Target, a DUF3168 domain-containing protein from Alphaproteobacteria (possibly one domain of a longer chain): MNLKADLRARLAADTAIAALVGNAVSWFEKNRADGYPCLILNTIEPGRDYTHEGPDGLDNPRIQFDCYGTTDVQADALALAVRDEMEGSGVWGGSRFGPGFLESENSFTEGEQDGGQRLYRVSLDFTFYHSAI

Starting binder, a nanobody of 116 residues: EVQLVESGGGQVETGGSLRLSCQASGSTFSDYIMAWFRQRPGKEREFVATIRAGGGSPTYGSSVKGRFTISRDNAKSTVYLQMNSLKPEDTAVYYCYAFNPASDSWGQGTQVTVSS

The predicted pose of the binder on its target:
């Protein structure tokens, strides 16, 4: 069990997030089978430091949550759901998650110039506590 | 389980200093990441500072960086927040937080009021 798998599972299991994106939660890039809206995760800072107490999986990572929608309302709704979920704590899989704190929030539009589908993105950077259990 | 009790809050003038303490009991303190959060009037709880179990690499919220210092004394099972150059927007209830694989815990909070 690792942080990436457990965080994805946590987000995909949240009722509000799932109502918006279904199972379309992915690390690094969107899966080809997924549509929009979707949620894409990237590590900004892994937050791993070891002490003389040893590497017991006690992390403080910073993760970027890219909330995509085909309208600004969809992107904003997904960002709100992610924000509400990440401020909580609990256990998913083999991981304990502590409360997250929002480091930054930025909004963008994409795809307009390439003749593709117009997309709205809200990017949230969260730092949170994580430990293997 | 760890139990957390904050102290050292109070009223202070702008530009002043306070030192908050958080005493831990009931578990091995050195196994926890420790943090301070605060809740300003009418605002959501926000991150202030955190310090890892081994004492390494503290990190700070952007609004307090350079003014606040988190430290810990594992022998006394205590985490501290030294708050310097205080401003009215630092007025808040300050909460101690502890996290490890087994559990997480919050203190009850201590009020800090910064007057002009």
């Amino acid at each position: 069990m690792n942080l990436k798998a457990d965080l994805r599972a946590r987000l995909a299991a949240d009722t509000a997030i799932a109502a918006l994106v279904g199972n379309a939660v992915s690390w690094f890039e969107k899966n080809r089978a997924d549509g929009y809206p979707c949620l894409i995760l990237n590590t900004i800072e892994p937050g791993r430091d070891y002490t003389h107490e040893g590497p017991d999986g006690l992390d403080n990572p910073r993760i970027q949550f890219d909330c995509y929608g085909t309208t600004d309302v969809q992107a904003d709704a997904l960002a709100l759901a992610v924000r509400d979920e990440m401020e909580g704590s609990g256990v998913w899989g083999g991981s304990r998650f502590g409360p997250g704190f929002l480091e930054s929030e930025n909004s963008f539009t994409e795809g307009e110039q390439d003749g593709g589908q117009r997309l709205y993105r809200v990017s949230l950077d969260f730092t949170f506590y994580h430990s293997a259990i | 389980e760890v139990q957390l009790v904050e102290s050292g809050g109070g009223q202070v003038e702008t530009g002043g200093s306070l030192r908050l303490s958080c005493q831990a009991s009931g578990s091995t303190f050195s196994d926890y990441i420790m943090a301070w959060f605060r809740q300003r009037p009418g605002k959501e709880r926000e991150f202030v500072a955190t310090i890892r179990a081994g004492g390494g690499s503290p990190t700070y919220g952007s609004s307090v960086k350079g003014r606040f210092t988190i430290s810990r004394d594992n022998a006394k099972s205590t985490v501290y927040l030294q708050m310097n150059s205080l401003k009215p927007e630092d007025t808040a209830v300050y909460y101690c937080y502890a996290f490890n694989p087994a559990s997480d815990s919050w203190g009850q909070g201590t009020q800090v009021t910064v007057s002009s």

Residues are numbered sequentially along each chain as shown. Every structure and every outcome described here was computed, not measured, so whether any of these sequences binds in reality is unknown.

The modelled site was largely greasy and aromatic, with a polar rim. Target strands supplied R96, F97, F101, H130 and S131; loops supplied G47, D49, L58, S89, G98, P99, Y129 and I133. The binder's CDR3 filled the middle. Its F99 lay against R96, F97, G98, Y129, H130 and S131, while its Y97 covered P99 and Y129. Binder P101 rested on L58, S131 and I133, and the backbones of P101 and A102 hydrogen-bonded to R96. Binder D104 hydrogen-bonded to S89. From CDR1, I33 met L58 and Y129. From CDR2, T50 hydrogen-bonded to Y129, and R52 formed a salt bridge with D49 and a side-chain hydrogen bond to the backbone of G47. Framework residues F37 and F47 reached F101, W106 touched P99, and E44 sat uncomfortably near the target's E87, a residue of like charge.

## F99W + D104H

Per the model, F99W + D104H probably lowered affinity for the target, and by a large margin; the parent sequence was kept. In the parent, F99 was the central aromatic contact of CDR3 and D104 held S89 by a hydrogen bond. The mutant gave no binding arrangement that could be trusted, so no new contacts can be described. Tryptophan is aromatic too, but bulkier, and may have been too large for the space phenylalanine occupied. The histidine may equally have contributed, since the two substitutions were not separated.

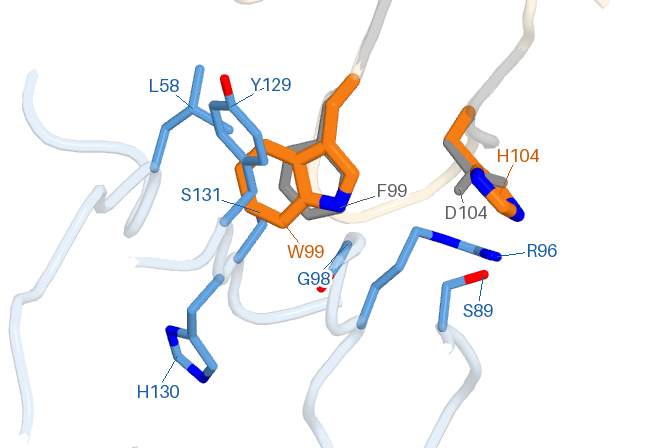
Close-up of F99W + D104H laid onto the parent's pose, with the old side chains gray, the new ones orange and target residues L58, S89, R96, G98, Y129, H130 and S131 blue. The close-ups each come from a single predicted structure, whose polar contacts are dashed; the text follows the consensus of the predictions, so the two can differ.

## S57Y + F99K

According to the structural model, S57Y + F99K strongly decreased binding to the target, and the parent sequence stayed in place. S57, in CDR2, had no steady contact to lose. F99 had its broad contact with F97, Y129 and their neighbors. The mutant's placement could not be settled. A likely reason is that lysine put a charged, flexible chain where an aromatic ring had met a largely greasy surface, though the added tyrosine cannot be excluded.

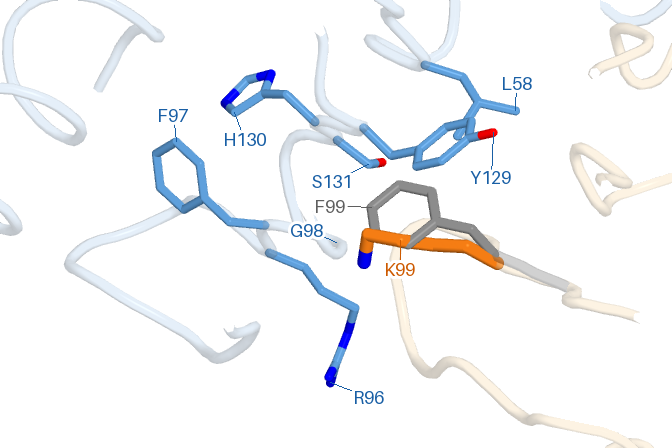
Close-up of F99K laid onto the parent's pose, with target residues L58, R96, F97, G98, Y129, H130 and S131.

## R52Q + F99V + A102Q

For variant R52Q + F99V + A102Q, the predicted affinity change was a large loss, and the parent sequence was retained. Three contacts were at stake: the salt bridge from R52 to the target's D49, the aromatic contact of F99, and the backbone hydrogen bond from A102 to R96. The model offered no reliable pose for the mutant. Valine is greasy but much smaller than phenylalanine and has no ring, so it probably left part of the central surface uncovered. How much each substitution cost is unknown.

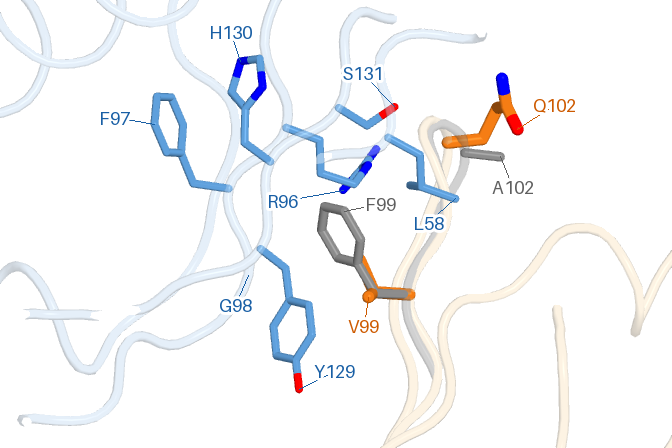
Close-up of F99V + A102Q laid onto the parent's pose, with target residues L58, R96, F97, G98, Y129, H130 and S131.

## Y97S + P101N

Engineered into the parent sequence, Y97S + P101N was predicted to loosen binding to the target severely, so the parent was not replaced. Y97 had lain against the target's P99 and Y129; P101 had rested on L58, S131 and I133 while its backbone bonded to R96. No dependable complex was predicted for the mutant. Both replacements are smaller or more polar than what they replaced, and the loss of greasy surface may explain the result, without showing which position mattered more.

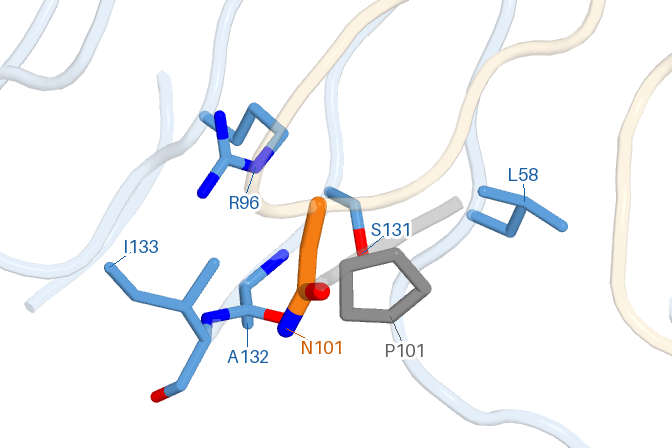
Close-up of P101N laid onto the parent's pose, with target residues L58, R96, S131, A132 and I133.

## R52Q + F99W

The R52Q + F99W variant was predicted to bind the target less tightly than the parent sequence, a plain loss rather than a drastic one, and the parent remained. Here the model did place the binder, but elsewhere. W99 now lay against the target's A16, L20 and A77, and the Q52 side chain hydrogen-bonded to the backbone of L20. The original contacts of R52 with D49 and G47, and of F99 with the Y129 region, were gone. Tryptophan's larger ring system may have suited another greasy patch better, but the pair was not dissected.

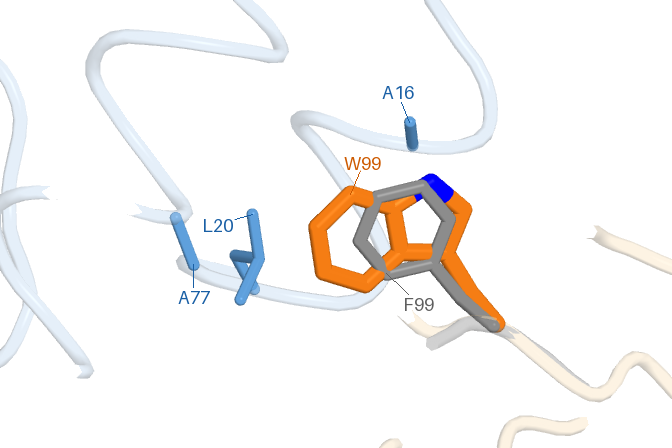
Close-up of F99W, with the old binder laid onto the new pose and target residues A16, L20 and A77.

## D31Q + A53K + Y97G

Per the model, D31Q + A53K + Y97G probably lowered affinity for the target by a wide margin, leaving the parent sequence unchanged. D31 and A53 had made only slight contact with the target's L58, whereas Y97 had covered P99 and Y129. The mutant had no trustworthy pose. Glycine has no side chain with which to replace the tyrosine, which is the likeliest source of trouble, although the new lysine and glutamine could have added to it.

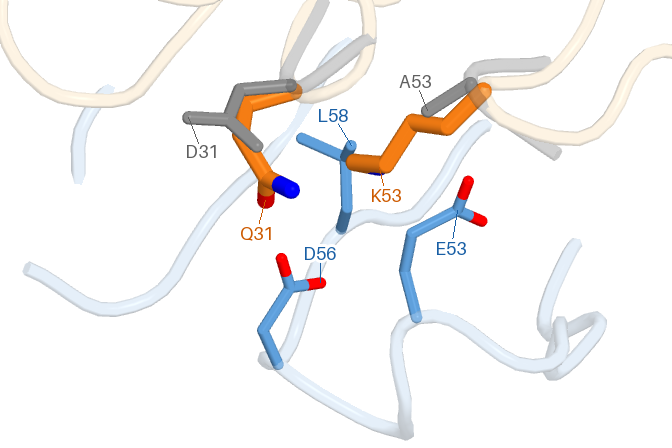
Close-up of D31Q + A53K laid onto the parent's pose, with target residues E53, D56 and L58.

## R52M + A53S

According to the structural model, R52M + A53S increased binding to the target, a plain gain, and this mutant became the parent sequence. R52 had given a salt bridge to D49 and a hydrogen bond to the backbone of G47. M52 kept only a nonpolar contact with D49. S53 grazed D49, H52 and L58 on the target, where A53 had touched L58 alone. The listed contacts do not explain why giving up a salt bridge should help, and the two substitutions were not tested apart.

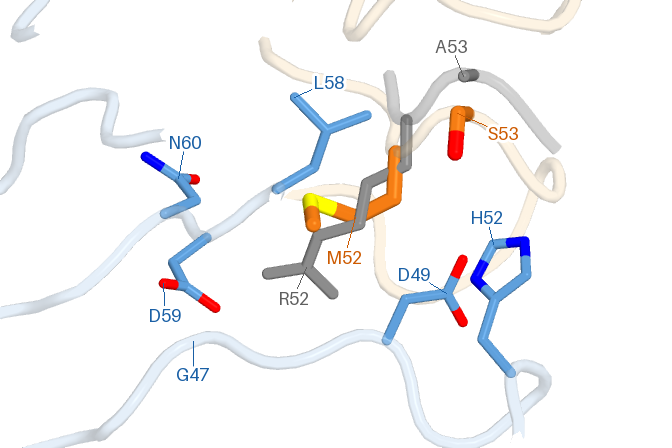
Close-up of R52M + A53S, with target residues G47, D49, H52, L58, D59 and N60.

## G56W + S103G + D104E

For variant G56W + S103G + D104E, the predicted affinity change was a plain gain, and the mutant was carried forward as the new parent sequence. G56 had made no steady contact; W56 lightly touched the target's Y50 and H52. Position 103 brushed R96 both before and after. D104 had only grazed S89 and P99 in this parent, whereas E104 hydrogen-bonded to S89, perhaps because the longer acid reached it more easily. The unchanged S53 also gained hydrogen bonds to D49 and D56. The credit belongs to the set, not to any one member.

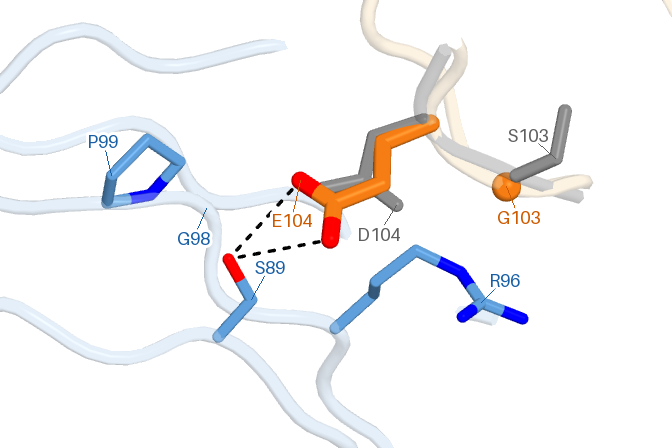
Close-up of S103G + D104E, with target residues S89, R96, G98 and P99.

## M52K + G103E + E104D

Engineered into the parent sequence, M52K + G103E + E104D was predicted to loosen binding to the target greatly, and the parent was kept. M52 had lain against D49 and N60; K52 made only slight contact with N60. E103 still just brushed R96. D104 lost the hydrogen bond to S89, keeping weak contact with S89, R96 and P99, which fits the shorter reach of aspartate. Elsewhere, F37 lost its contacts with F101 and Y129, and the backbone of S53 lost its bond to D49. The causes cannot be separated.

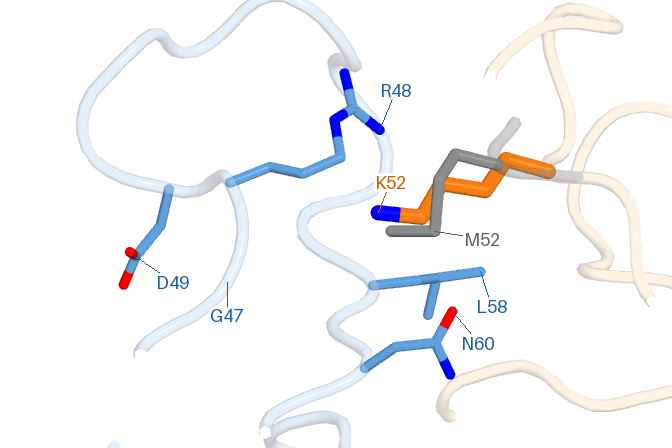
Close-up of M52K, with target residues G47, R48, D49, L58 and N60.

## Y97T + P101I + G103L

The Y97T + P101I + G103L variant was predicted to bind the target far less tightly than the parent sequence, which therefore stood. Y97 had covered P99 and Y129, P101 had met L58 and S131 and bonded through its backbone to R96, and G103 had only skimmed R96. The model could not fix a pose for the mutant. Threonine is small and lacks an aromatic ring, so it probably could not fill tyrosine's place, but the bulkier residues at 101 and 103 may also have interfered.

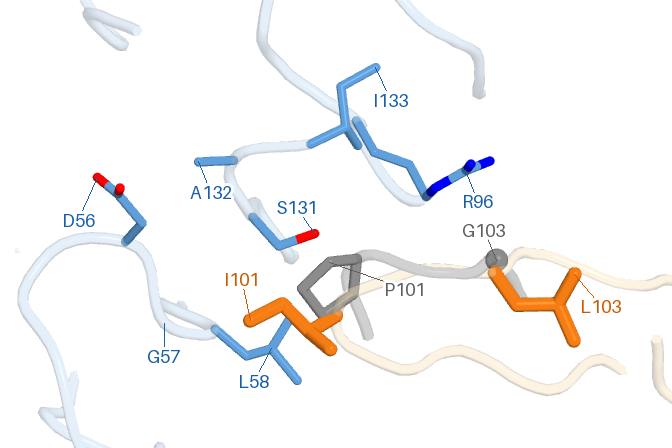
Close-up of P101I + G103L, with target residues D56, G57, L58, R96, S131, A132 and I133.

## Y97S + E104S

Per the model, Y97S + E104S probably lowered affinity for the target, again by a large margin, and the parent sequence was unchanged. The parent had Y97 against P99 and Y129, and E104 hydrogen-bonded to S89. The mutant's binding mode was left unresolved. Serine is short and uncharged, so it probably could supply neither the tyrosine's aromatic surface nor the glutamate's reach. The two losses cannot be weighed against each other.

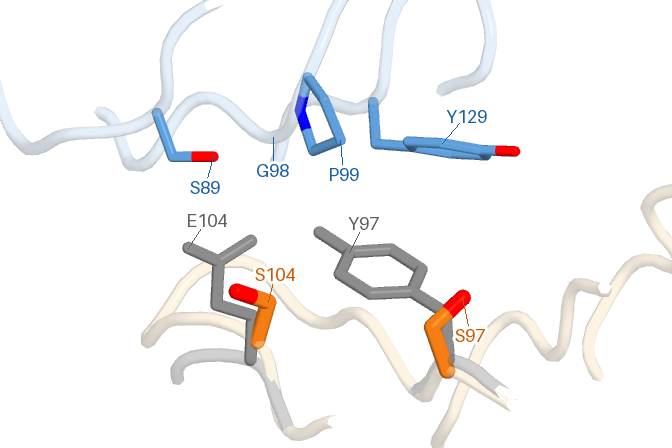
Close-up of Y97S + E104S laid onto the parent's pose, with target residues S89, G98, P99 and Y129.

## M52R + W56G + G103D

According to the structural model, M52R + W56G + G103D strongly decreased binding to the target, so the parent sequence was retained. R52 was not idle: its side chain hydrogen-bonded to the backbones of G47 and L58 and lay against D49. G56 grazed D49 in place of W56's light contact with Y50 and H52, and D103 still only brushed R96. S53 lost its hydrogen bonds to D49. These changes seem too modest to account for so large a predicted loss, and the contacts leave it partly unexplained.

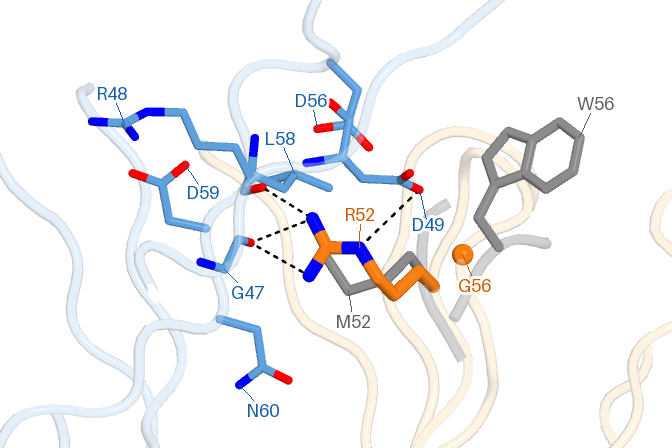
Close-up of M52R + W56G, with target residues G47, R48, D49, D56, L58, D59 and N60.

## S53L + P101K

For variant S53L + P101K, the predicted affinity change was a plain gain, and the mutant became the parent sequence. S53 had hydrogen-bonded to D49 and D56; L53 gave that up and lay against L58, a match of greasy side chains that may have helped. P101 had met L58 and S131. K101 lost that contact, but its backbone bonded to S131 as well as R96, and neighboring N100 now met L58. M52 no longer lay against D49. The two substitutions share the result.

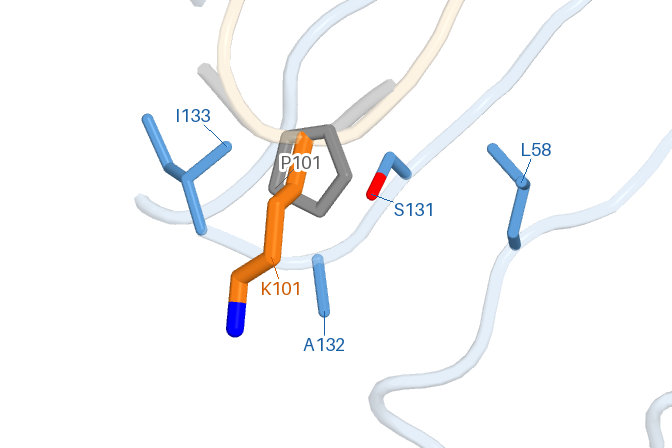
Close-up of P101K, with target residues L58, S131, A132 and I133.

## Y97I + G103L

Engineered into the parent sequence, Y97I + G103L was predicted to loosen binding to the target severely, and the parent was kept. Y97 had again covered P99 and Y129, while G103 had only skimmed R96. The mutant yielded no credible pose. Isoleucine is greasy but not aromatic, which suggests that greasiness alone did not meet the need at 97. The leucine at 103 remains a possible contributor.

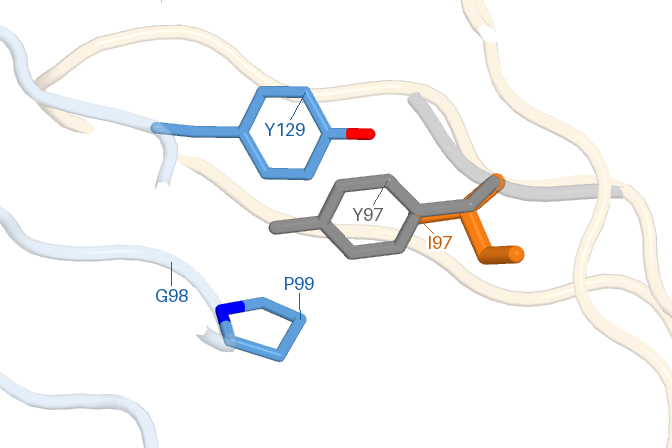
Close-up of Y97I laid onto the parent's pose, with target residues G98, P99 and Y129.

## D31E + G103E

The D31E + G103E variant was predicted to bind the target about as tightly as the parent sequence, which was therefore retained. E31 touched L58 as faintly as D31 had, and E103 brushed R96 much as G103 had. Elsewhere, M52 regained D49, and L53 gained a backbone hydrogen bond to D49 and contact with D56. Against that, F99 lost L58 and the backbone of K101 lost S131. These shifts may have roughly offset one another.

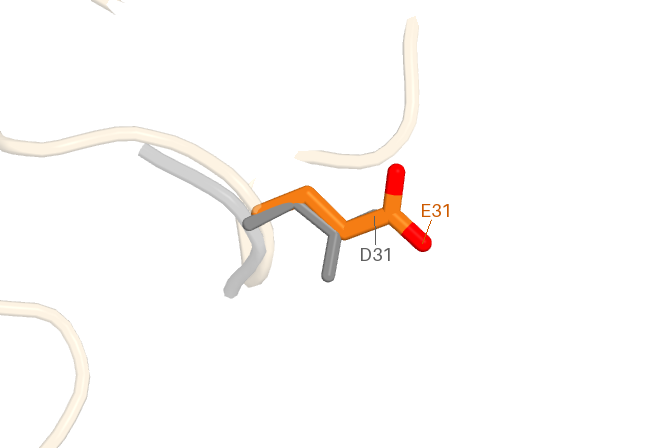
Close-up of D31E, with no target residue near enough to be drawn.

## The final sequence

The best design was the S53L + P101K mutant. Relative to the starting binder it carried R52M, A53L, G56W, P101K, S103G and D104E, and it was predicted to bind far better than that start, with a confidently modelled interface.

Final binder: EVQLVESGGGQVETGGSLRLSCQASGSTFSDYIMAWFRQRPGKEREFVATIMLGGWSPTYGSSVKGRFTISRDNAKSTVYLQMNSLKPEDTAVYYCYAFNKAGESWGQGTQVTVSS

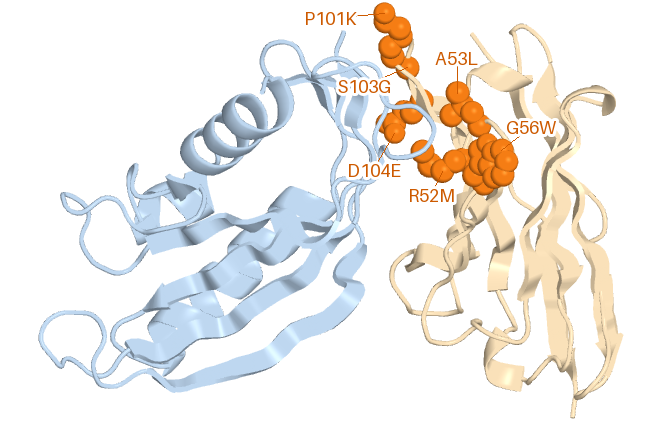
The whole final complex, with the target pale blue, the binder pale orange and the side chains that differ from the start shown as orange spheres.

## What this target wants from a binder

The predictions favor an aromatic core in CDR3. Y97 faced P99 and Y129, and every replacement tried there (serine, glycine, threonine, isoleucine) accompanied a large predicted loss. F99 covered the surface from R96 to S131, and tryptophan, lysine and valine all fared worse. Other substitutions were always present, so the case for keeping both rings is consistent but not isolated.

At 104, the predictions favor an acid long enough to hold S89. Glutamate came with a gain; histidine, serine and a return to aspartate came with losses, always in company.

In CDR2, methionine at 52, leucine at 53 against L58, and tryptophan at 56 near Y50 all arrived in favorable sets. Glutamine, lysine or a restored arginine at 52 appeared only in losing ones, so a salt bridge to D49 does not look essential.

Position 101 seems to matter chiefly through its backbone bonds to R96 and S131. Lysine was accepted there, while asparagine and isoleucine failed only alongside changes at Y97. Position 103 touched R96 weakly; glycine served well, and glutamate was neutral in one pairing but part of a loss in another.

What to avoid, on these predictions, is shrinking or charging the aromatic center, or shortening the acid at 104. The closeness of binder E44 to target E87 was never tested, and a neutral or positive residue there would be a reasonable experiment.